# A nanobody against ribosomal protein eS24

The target was small ribosomal subunit protein eS24 from Methanothermobacter.

Target sequence: MEIKITDEKENPLLSRTEIKFECLYHGEPTPKILEVKKKLVAMLNSDKDLLVVDALKPYFGEGKAKGYAKLYQDKKALEEIEQKHVIEKNLEEKMETEGEE

Starting nanobody, numbered sequentially rather than by an antibody scheme: QVQLVETGGGLVQPGGSLRLSCTASGFTVSRYAMTWYRQAPGKQRELVAVILAKGDKTNYTDSVRGRFTISRDNTKNMVYLQMNSLKPEDTAVYYCNVDGGYSWGQGTQVTVSS

Backbone model:
């Protein structure tokens, strides 16, 4: 898949950068949130613990989706400001589940 | 579908007050951060005030802090901006939006002039 950042704006009132993007996957299934997050973290040279993908909304039948992500200044800001359901869908379950035994 | 309708703007003298209203449909305002923006002629749209879903915490841009108050009425699905001690530099079209919103309402014009 390819990601094209279409807008990137600072939001000092919420201590974050607000990122709108398009995700292009050419007839493949819609990518998972964590796959999109991994690529955004790399593209932005950012910290995976500070970036959340809020939404990925497919354009029906076009092999693309529009997305919304947020990059917080620090973890305290993320935890105080971000909604629980957004935080939960951005958790990296593979590492956590491997470590729990 | 998400819709936002801003009302309450008008012509007011410096030092006056206005209360703006944002009527939302297609979502529940109490579940999201809601933000007031403004756009003066020839300028980019800028942040004014935000109200968080969590605990109704608020924040403001420095130029309006202490003069403007953002609030919401969950029973009416509305967000408000109480504007006091208005100045000519507050002249703009005012918009509300939801966190991550792509759609904008028409806005409401606020003009502060002698």
């Amino acid at each position: 898949m390819e990601i094209k950042i279409t807008d990137e704006k600072e939001n000092p009132l919420l201590s974050r950068t607000e990122i709108k993007f398009e995700c292009l996957y050419h007839g493949e299934p819609t990518p998972k949130i964590l796959e999109v997050k991994k690529k955004l973290v790399a593209m932005l040279n950012s910290d995976k613990d500070l970036l959340v993908v809020d939404a990925l909304k497919p354009y029906f039948g076009e092999g693309k989706a529009k997305g919304y992500a947020k990059l917080y200044q620090d973890k305290k800001a993320l935890e105080e400001i971000e909604q629980k359901h957004v935080i939960e869908k951005n958790l990296e379950e593979k590492m956590e589940t491997e470590g729990e035994e | 579908q998400v819709q936002l309708v801003e009302t309450g703007g008008g012509l007011v003298q410096p030092g006056g007050s206005l209360r703006l209203s944002c009527t939302a449909s297609g979502f529940t305002v109490s579940r999201y951060a809601m933000t007031w923006y403004r756009q003066a002629p020839g300028k980019q749209r800028e942040l004014v005030a935000v109200i968080l879903a969590k605990g109704d915490k608020t924040n403001y841009t420095d130029s309006v802090r202490g003069r403007f108050t953002i609030s919401r009425d969950n029973t009416k699905n509305m967000v408000y901006l109480q504007m006091n001690s208005l100045k000519p530099e507050d002249t703009a079209v005012y918009y509300c939006n939801v966190d991550g919103g792509y759609s904008w309402g028409q806005g409401t014009q606020v003009t502060v002039s002698s």

All structures and outcomes here are computed predictions, untested by experiment.

## The CDR1 edge and the CDR3 loop

Trial 1 changed R to N at binder position 31, in CDR1, where the arginine grazed target Q83. With this change, the binder likely ranked alongside the starting design, which remained the running best. N31 made a backbone hydrogen bond to Q83, an interaction that needs no particular side chain.

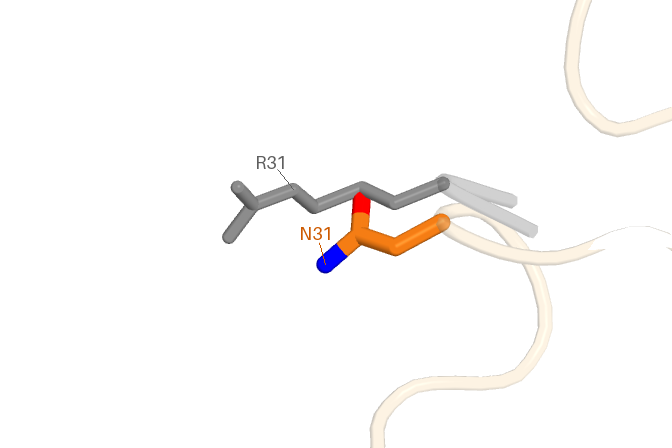
R to N at position 31, with no target residue near enough to draw; close-ups show old side chains in gray, new ones in orange and target residues in blue. Throughout, dashed lines are the polar contacts of just the one model drawn; the description keeps to bonds found in a majority of the models.

Trial 2 changed Y to I at position 102, in CDR3. The tyrosine lay against target K20 and K66 and hydrogen-bonded to the backbone of G67. The predicted consequence was greatly weakened binding, and no reliable pose emerged. Isoleucine probably could not replace a flat ring resting on lysine stems, and it has no hydroxyl.

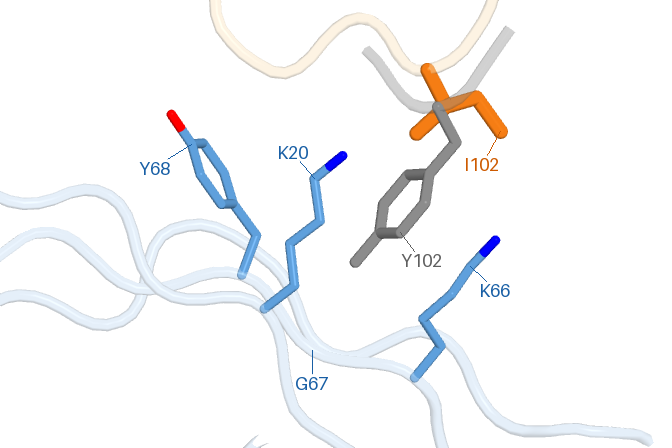
Y to I at position 102, with target K20, K66, G67 and Y68.

Trial 3 combined G to I at position 100 with Y to W at position 102. The glycine had brushed target K20 and Y68, beside the tyrosine's site. The pair was predicted to make the nanobody bind far worse. W102 rested on target K20 and Y68, while I100 found no stable contact. This trial alone could not apportion the loss.

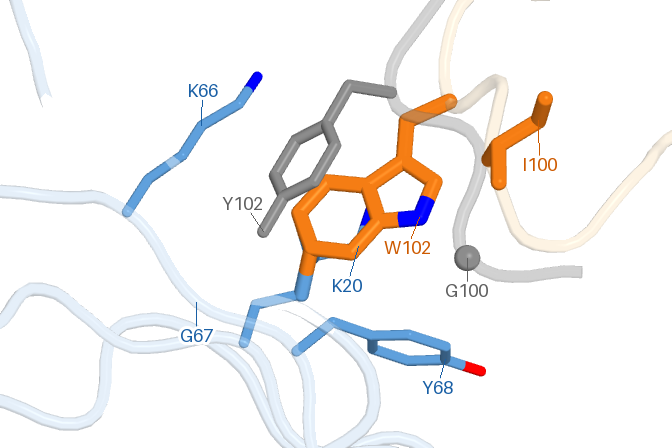
G to I at position 100 and Y to W at 102, with target K20, K66, G67 and Y68.

## CDR2 and the target's leucine loop

Trial 4 changed N to L at position 59, in CDR2, and G to M at position 100. The asparagine had touched target L13 and hydrogen-bonded to its backbone; the glycine had skimmed K20 and Y68. My reading of the prediction is that binding weakened sharply. L59 still touched L13 but could not hydrogen-bond, and M100 only grazed target D54 and Y68. Binder L47 also lost target N11, and binder V50 lost L13, suggesting a looser fit along this loop.

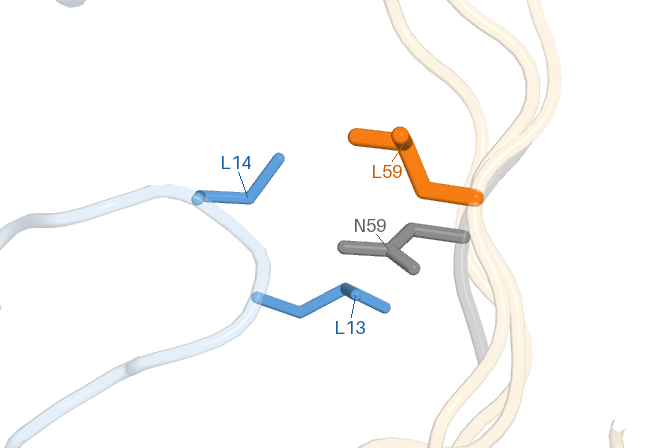
N to L at position 59, with target L13 and L14.

Trial 5 changed L to W at position 52, which sat against target L14 and I81, and Y to K at position 102, on target K20 and K66. With both, the binder likely ranked far below the running best. It had no dependable pose. Tryptophan may have crowded its site, and lysine may have been repelled by the target's lysines.

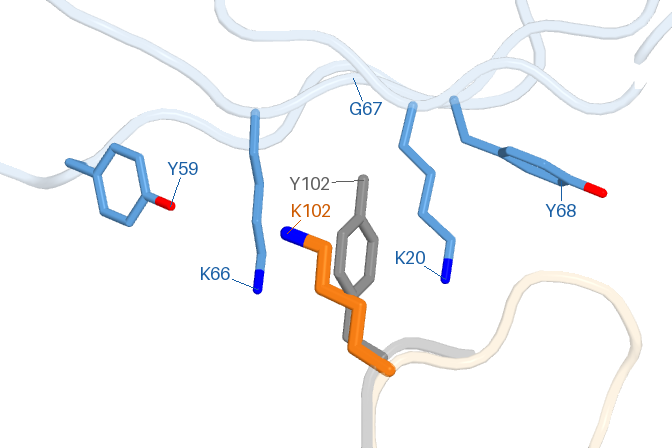
Y to K at position 102, overlaid on the earlier pose, with target K20, Y59, K66, G67 and Y68.

## The charged patch under CDR3

Trial 6 changed D to Q at position 99. The aspartate formed salt bridges with target R16 and K70 and a hydrogen bond to Y68, though acidic E18 and D54 lay close by. The computed consequence was much weaker binding, without a credible pose. Losing the salt bridges apparently outweighed any relief from the neighboring acids.

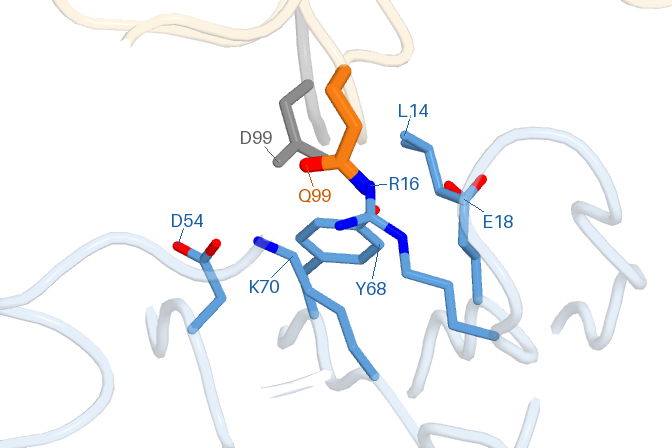
D to Q at position 99, overlaid on the earlier pose, with target L14, R16, E18, D54, Y68 and K70.

Trial 7 replaced the same salt-bridging residue, changing D to M at position 99. This was predicted to make the nanobody bind far worse, and the pose was again uncertain. A nonpolar side chain would leave target R16 and K70 without their partner.

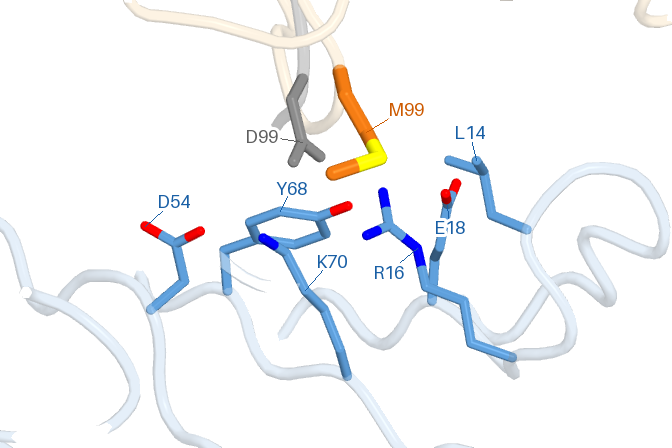
D to M at position 99, overlaid on the earlier pose, with target L14, R16, E18, D54, Y68 and K70.

## CDR2 and the glycines of CDR3

Trial 8 changed V to Y at position 50, which nestled against target L13 and L14, and G to I at position 101, whose backbone hydrogen-bonded to target K20. The prediction suggested that the pair severely weakened binding. No convincing pose remained. Both changes added bulk at close contacts, so either could have been responsible.

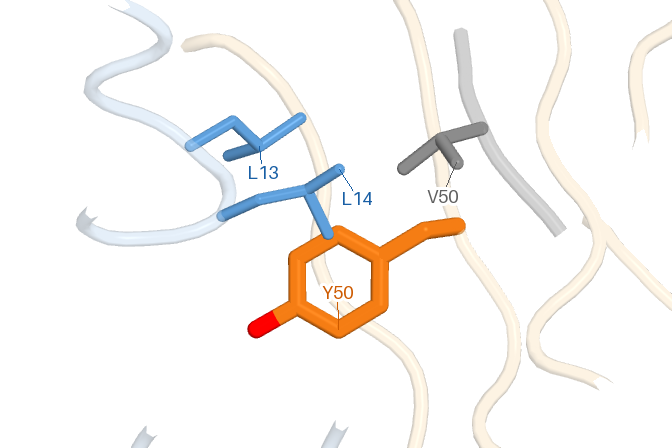
V to Y at position 50, with target L13 and L14.

Trial 9 changed K to R at position 54, in CDR2, and G to D at position 100. The lysine had hydrogen-bonded to the backbone of target E79, and the glycine lay lightly on K20 and Y68. With these changes, the binder likely ranked below the running best. R54 only skimmed target E79, E80, E82 and K84, D100 grazed Y68, and binder Y102 gained contact with target G67. The lost hydrogen bond or the lost glycine could explain the decline.

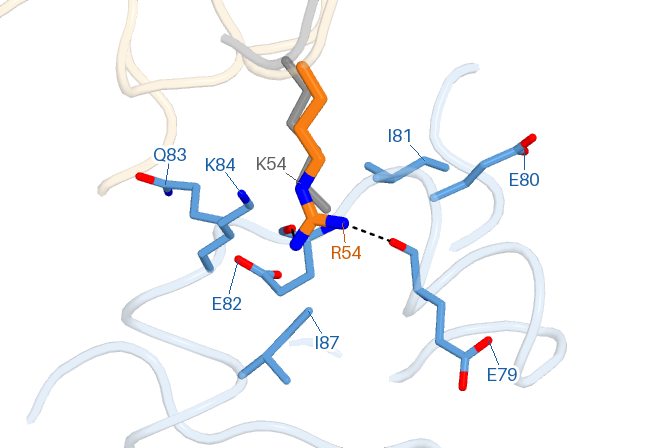
K to R at position 54, with target E79 through K84 and I87.

Trial 10 changed L to R at position 52, against target L14 and I81, and G to S at position 101, the backbone partner of target K20. The expected consequence was a steep loss of binding, with no trustworthy pose. A charge would suit that hydrophobic site poorly, and serine may have constrained CDR3.

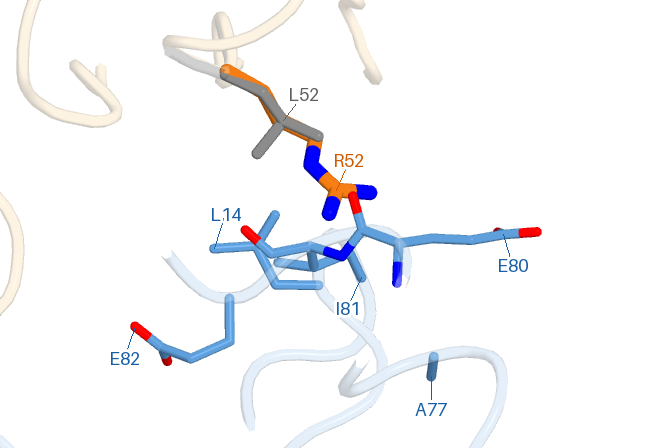
L to R at position 52, overlaid on the earlier pose, with target L14, A77, E80, I81 and E82.

## CDR1 and the neighboring CDR2 surface

Trial 11 changed Y to R at position 32, in CDR1, where the tyrosine only brushed target Q83. The change was predicted to make the nanobody bind better, and it became the running best. R32 formed a salt bridge with target D54, and binder A53 settled against target Q83. The arginine probably helped by pairing with an acid that also lay uncomfortably near binder D99.

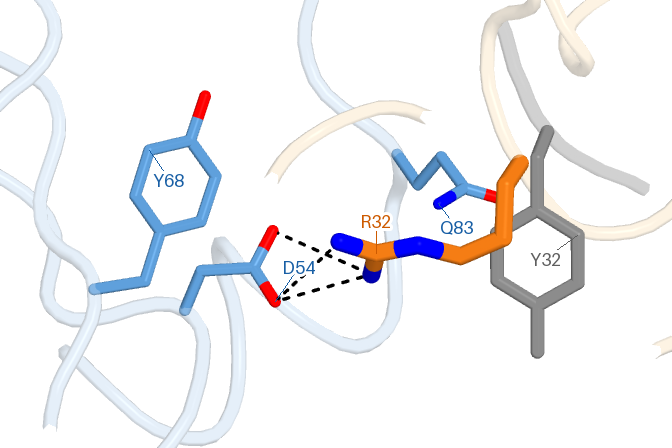
Y to R at position 32, with target D54, Y68 and Q83.

Trial 12 changed R to Y at position 32, the partner of target D54, and L to Y at position 52, then touching target I81. I read the prediction as much weaker binding. No pose could be trusted. The earlier design had held a pose with Y32, so the bulkier residue at 52 probably contributed.

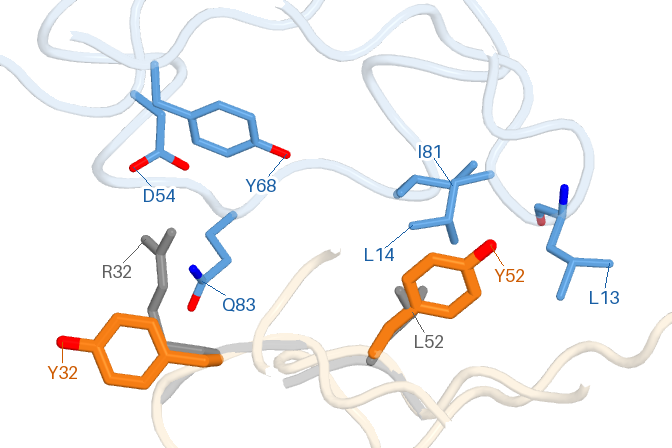
R to Y at position 32 and L to Y at 52, overlaid on the earlier pose, with target L13, L14, D54, Y68, I81 and Q83.

Trial 13 changed V to I at position 50, on target L13 and L14, and N to H at position 59, which hydrogen-bonded to the L13 backbone. With this pair, the binder likely ranked above the running best, and both changes were carried forward. I50 kept both leucine contacts, H59 kept the hydrogen bond while leaning on L14, and binder L52 regained L14. Slightly larger side chains seemingly enclosed the leucines better, though neither change was tested alone.

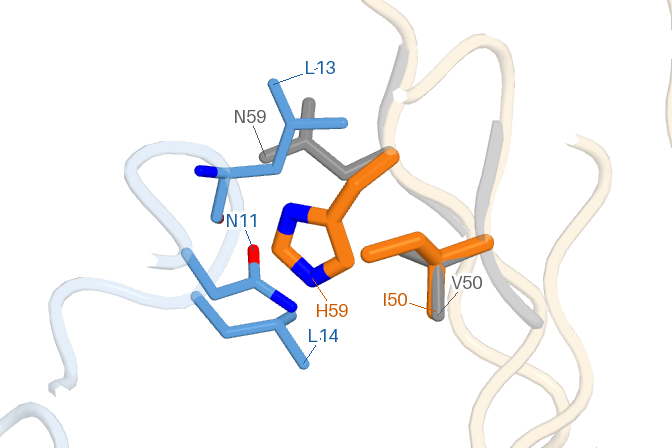
V to I at position 50 and N to H at 59, with target N11, L13 and L14.

## CDR3 against the target's strands

Trial 14 changed G to S at position 100, which had only light contact with target K20 and Y68. The predicted consequence was drastically weakened binding, and no reliable pose was found. Such faint contacts do not explain this. The loop may need glycine's backbone freedom, which would fit the losses in trials 3, 4 and 9.

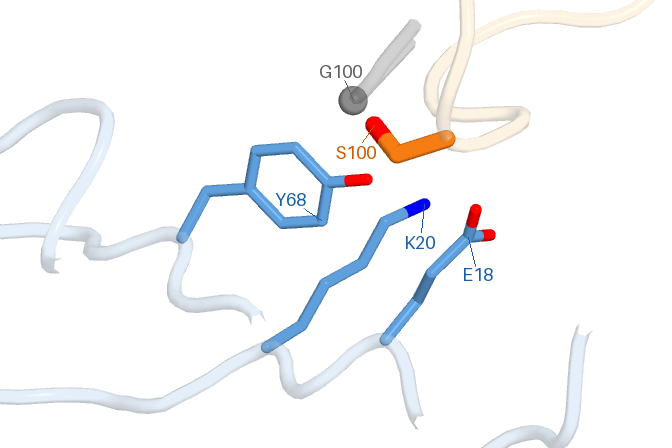
G to S at position 100, overlaid on the earlier pose, with target E18, K20 and Y68.

Trial 15 changed D to Y at position 99, which still bridged target R16 and K70 and both touched and hydrogen-bonded to Y68. This was computed to make the nanobody bind far worse, leaving the pose unresolved. Like glutamine and methionine, tyrosine is larger and uncharged, so the site probably needed a compact acid.

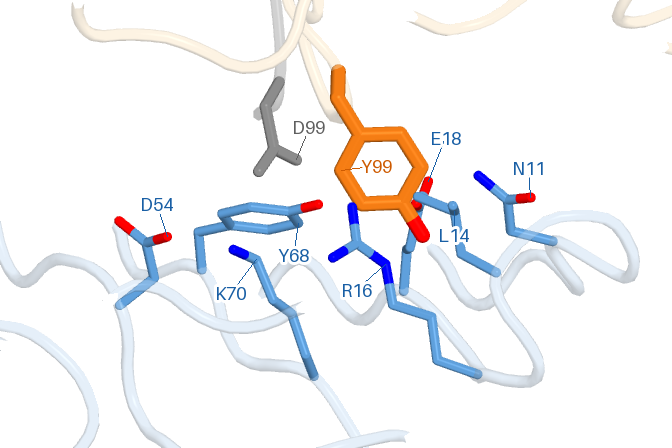
D to Y at position 99, overlaid on the earlier pose, with target N11, L14, R16, E18, D54, Y68 and K70.

## Contacts on either side of the charged patch

Trial 16 changed R to Y at position 32, paired with target D54, and I to V at position 50, on target L13 and L14. By the prediction, these reversions greatly weakened binding. Y32 merely grazed target Q83, while V50 still met both leucines. Given trial 11, the missing salt bridge probably mattered, but valine's share was unresolved.

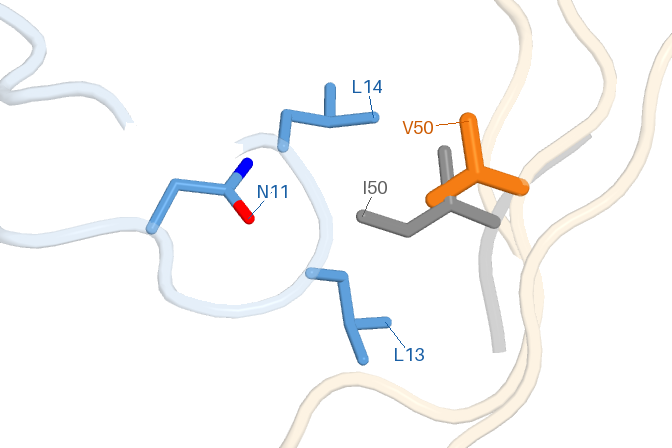
I to V at position 50, with target N11, L13 and L14.

Trial 17 changed Y to W at position 102, which lay on target K20 and K66 and hydrogen-bonded to the G67 backbone. With tryptophan, the binder likely ranked alongside the running best, which was retained. W102 spread over target K20, K57, K66, G67 and Y68, perhaps offsetting the lost hydrogen bond. Although the background differed, this pointed to I100 as the main problem in trial 3.

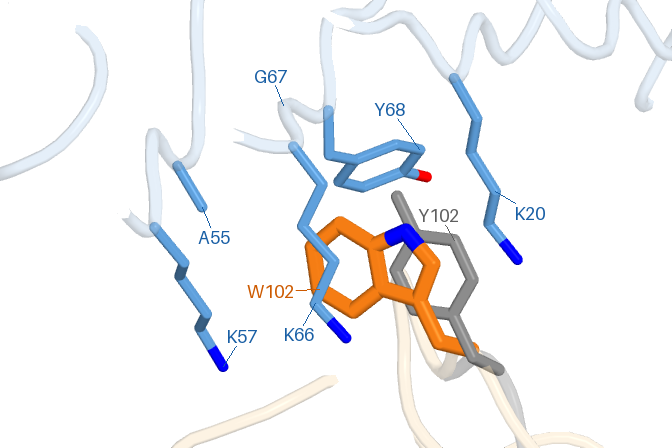
Y to W at position 102, with target K20, A55, K57, K66, G67 and Y68.

Trial 18 changed L to Y at position 52, against target L14 and I81, and G to N at position 100, near target K20 and Y68. The modelled consequence was far weaker binding, with no dependable pose. Crowding at 52 and a constrained CDR3 were both plausible causes.

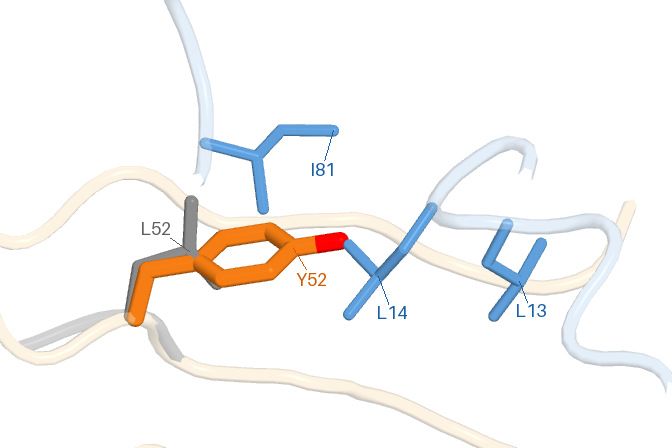
L to Y at position 52, overlaid on the earlier pose, with target L13, L14 and I81.

Trial 19 changed I to L at position 50, on target L13 and L14, and L to A at position 52, on L14 and I81. The pair was predicted to make the nanobody bind far worse. The pose shifted: L50 only brushed target L14 and R16, while A52 touched Q83. Binder R32 left target D54 and approached the like-charged K57, and binder L47 traded target N11 for L14. A backbone hydrogen bond to target Q83 passed from binder R31 to A53. The hydrophobic contacts at 50 and 52 may therefore have positioned the whole nanobody.

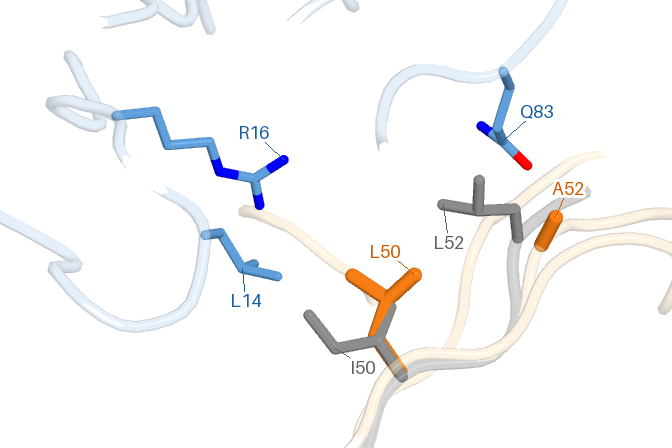
I to L at position 50 and L to A at 52, with the old binder overlaid on the new pose and target L14, R16 and Q83.

## The interface as a whole

The best design came from trial 13 and carried R32, I50 and H59. It was predicted to bind far better than the start, with a confidently modelled interface.

Final sequence: QVQLVETGGGLVQPGGSLRLSCTASGFTVSRRAMTWYRQAPGKQRELVAIILAKGDKTHYTDSVRGRFTISRDNTKNMVYLQMNSLKPEDTAVYYCNVDGGYSWGQGTQVTVSS

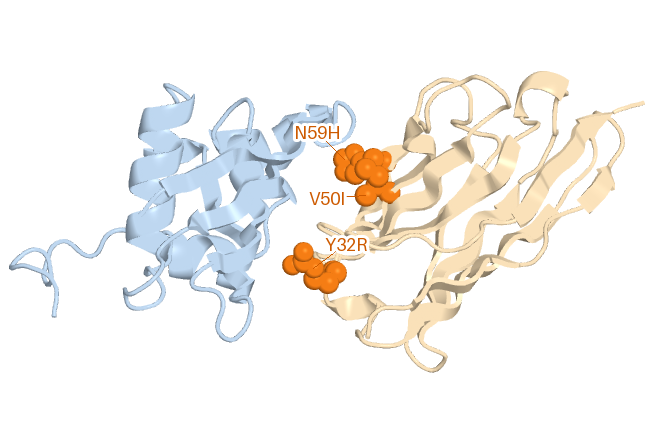
The final complex, with the target pale blue, the binder pale orange and side chains differing from the start as orange spheres.

At the target's charged patch, the predictions favor aspartate at binder position 99 for R16, K70 and Y68, and arginine at 32 for D54. Around target N11, L13, L14 and I81, they favor medium-sized aliphatic side chains: binder L47 in the framework, I50 and L52. Polar groups meet the target backbone, with binder H59 reaching L13 and K54 reaching E79, while binder R31 and A53 rest at target Q83.

In CDR3, they favor glycine at 100 and an aromatic ring, Y or W, at 102 over target K20 and K66. They argue against uncharged replacements at 99, any of the tested side chains at 100, and isoleucine at 102. Replacing binder G101 or L52, or putting Y or L at 50, also looks risky, though those changes were only ever made in pairs.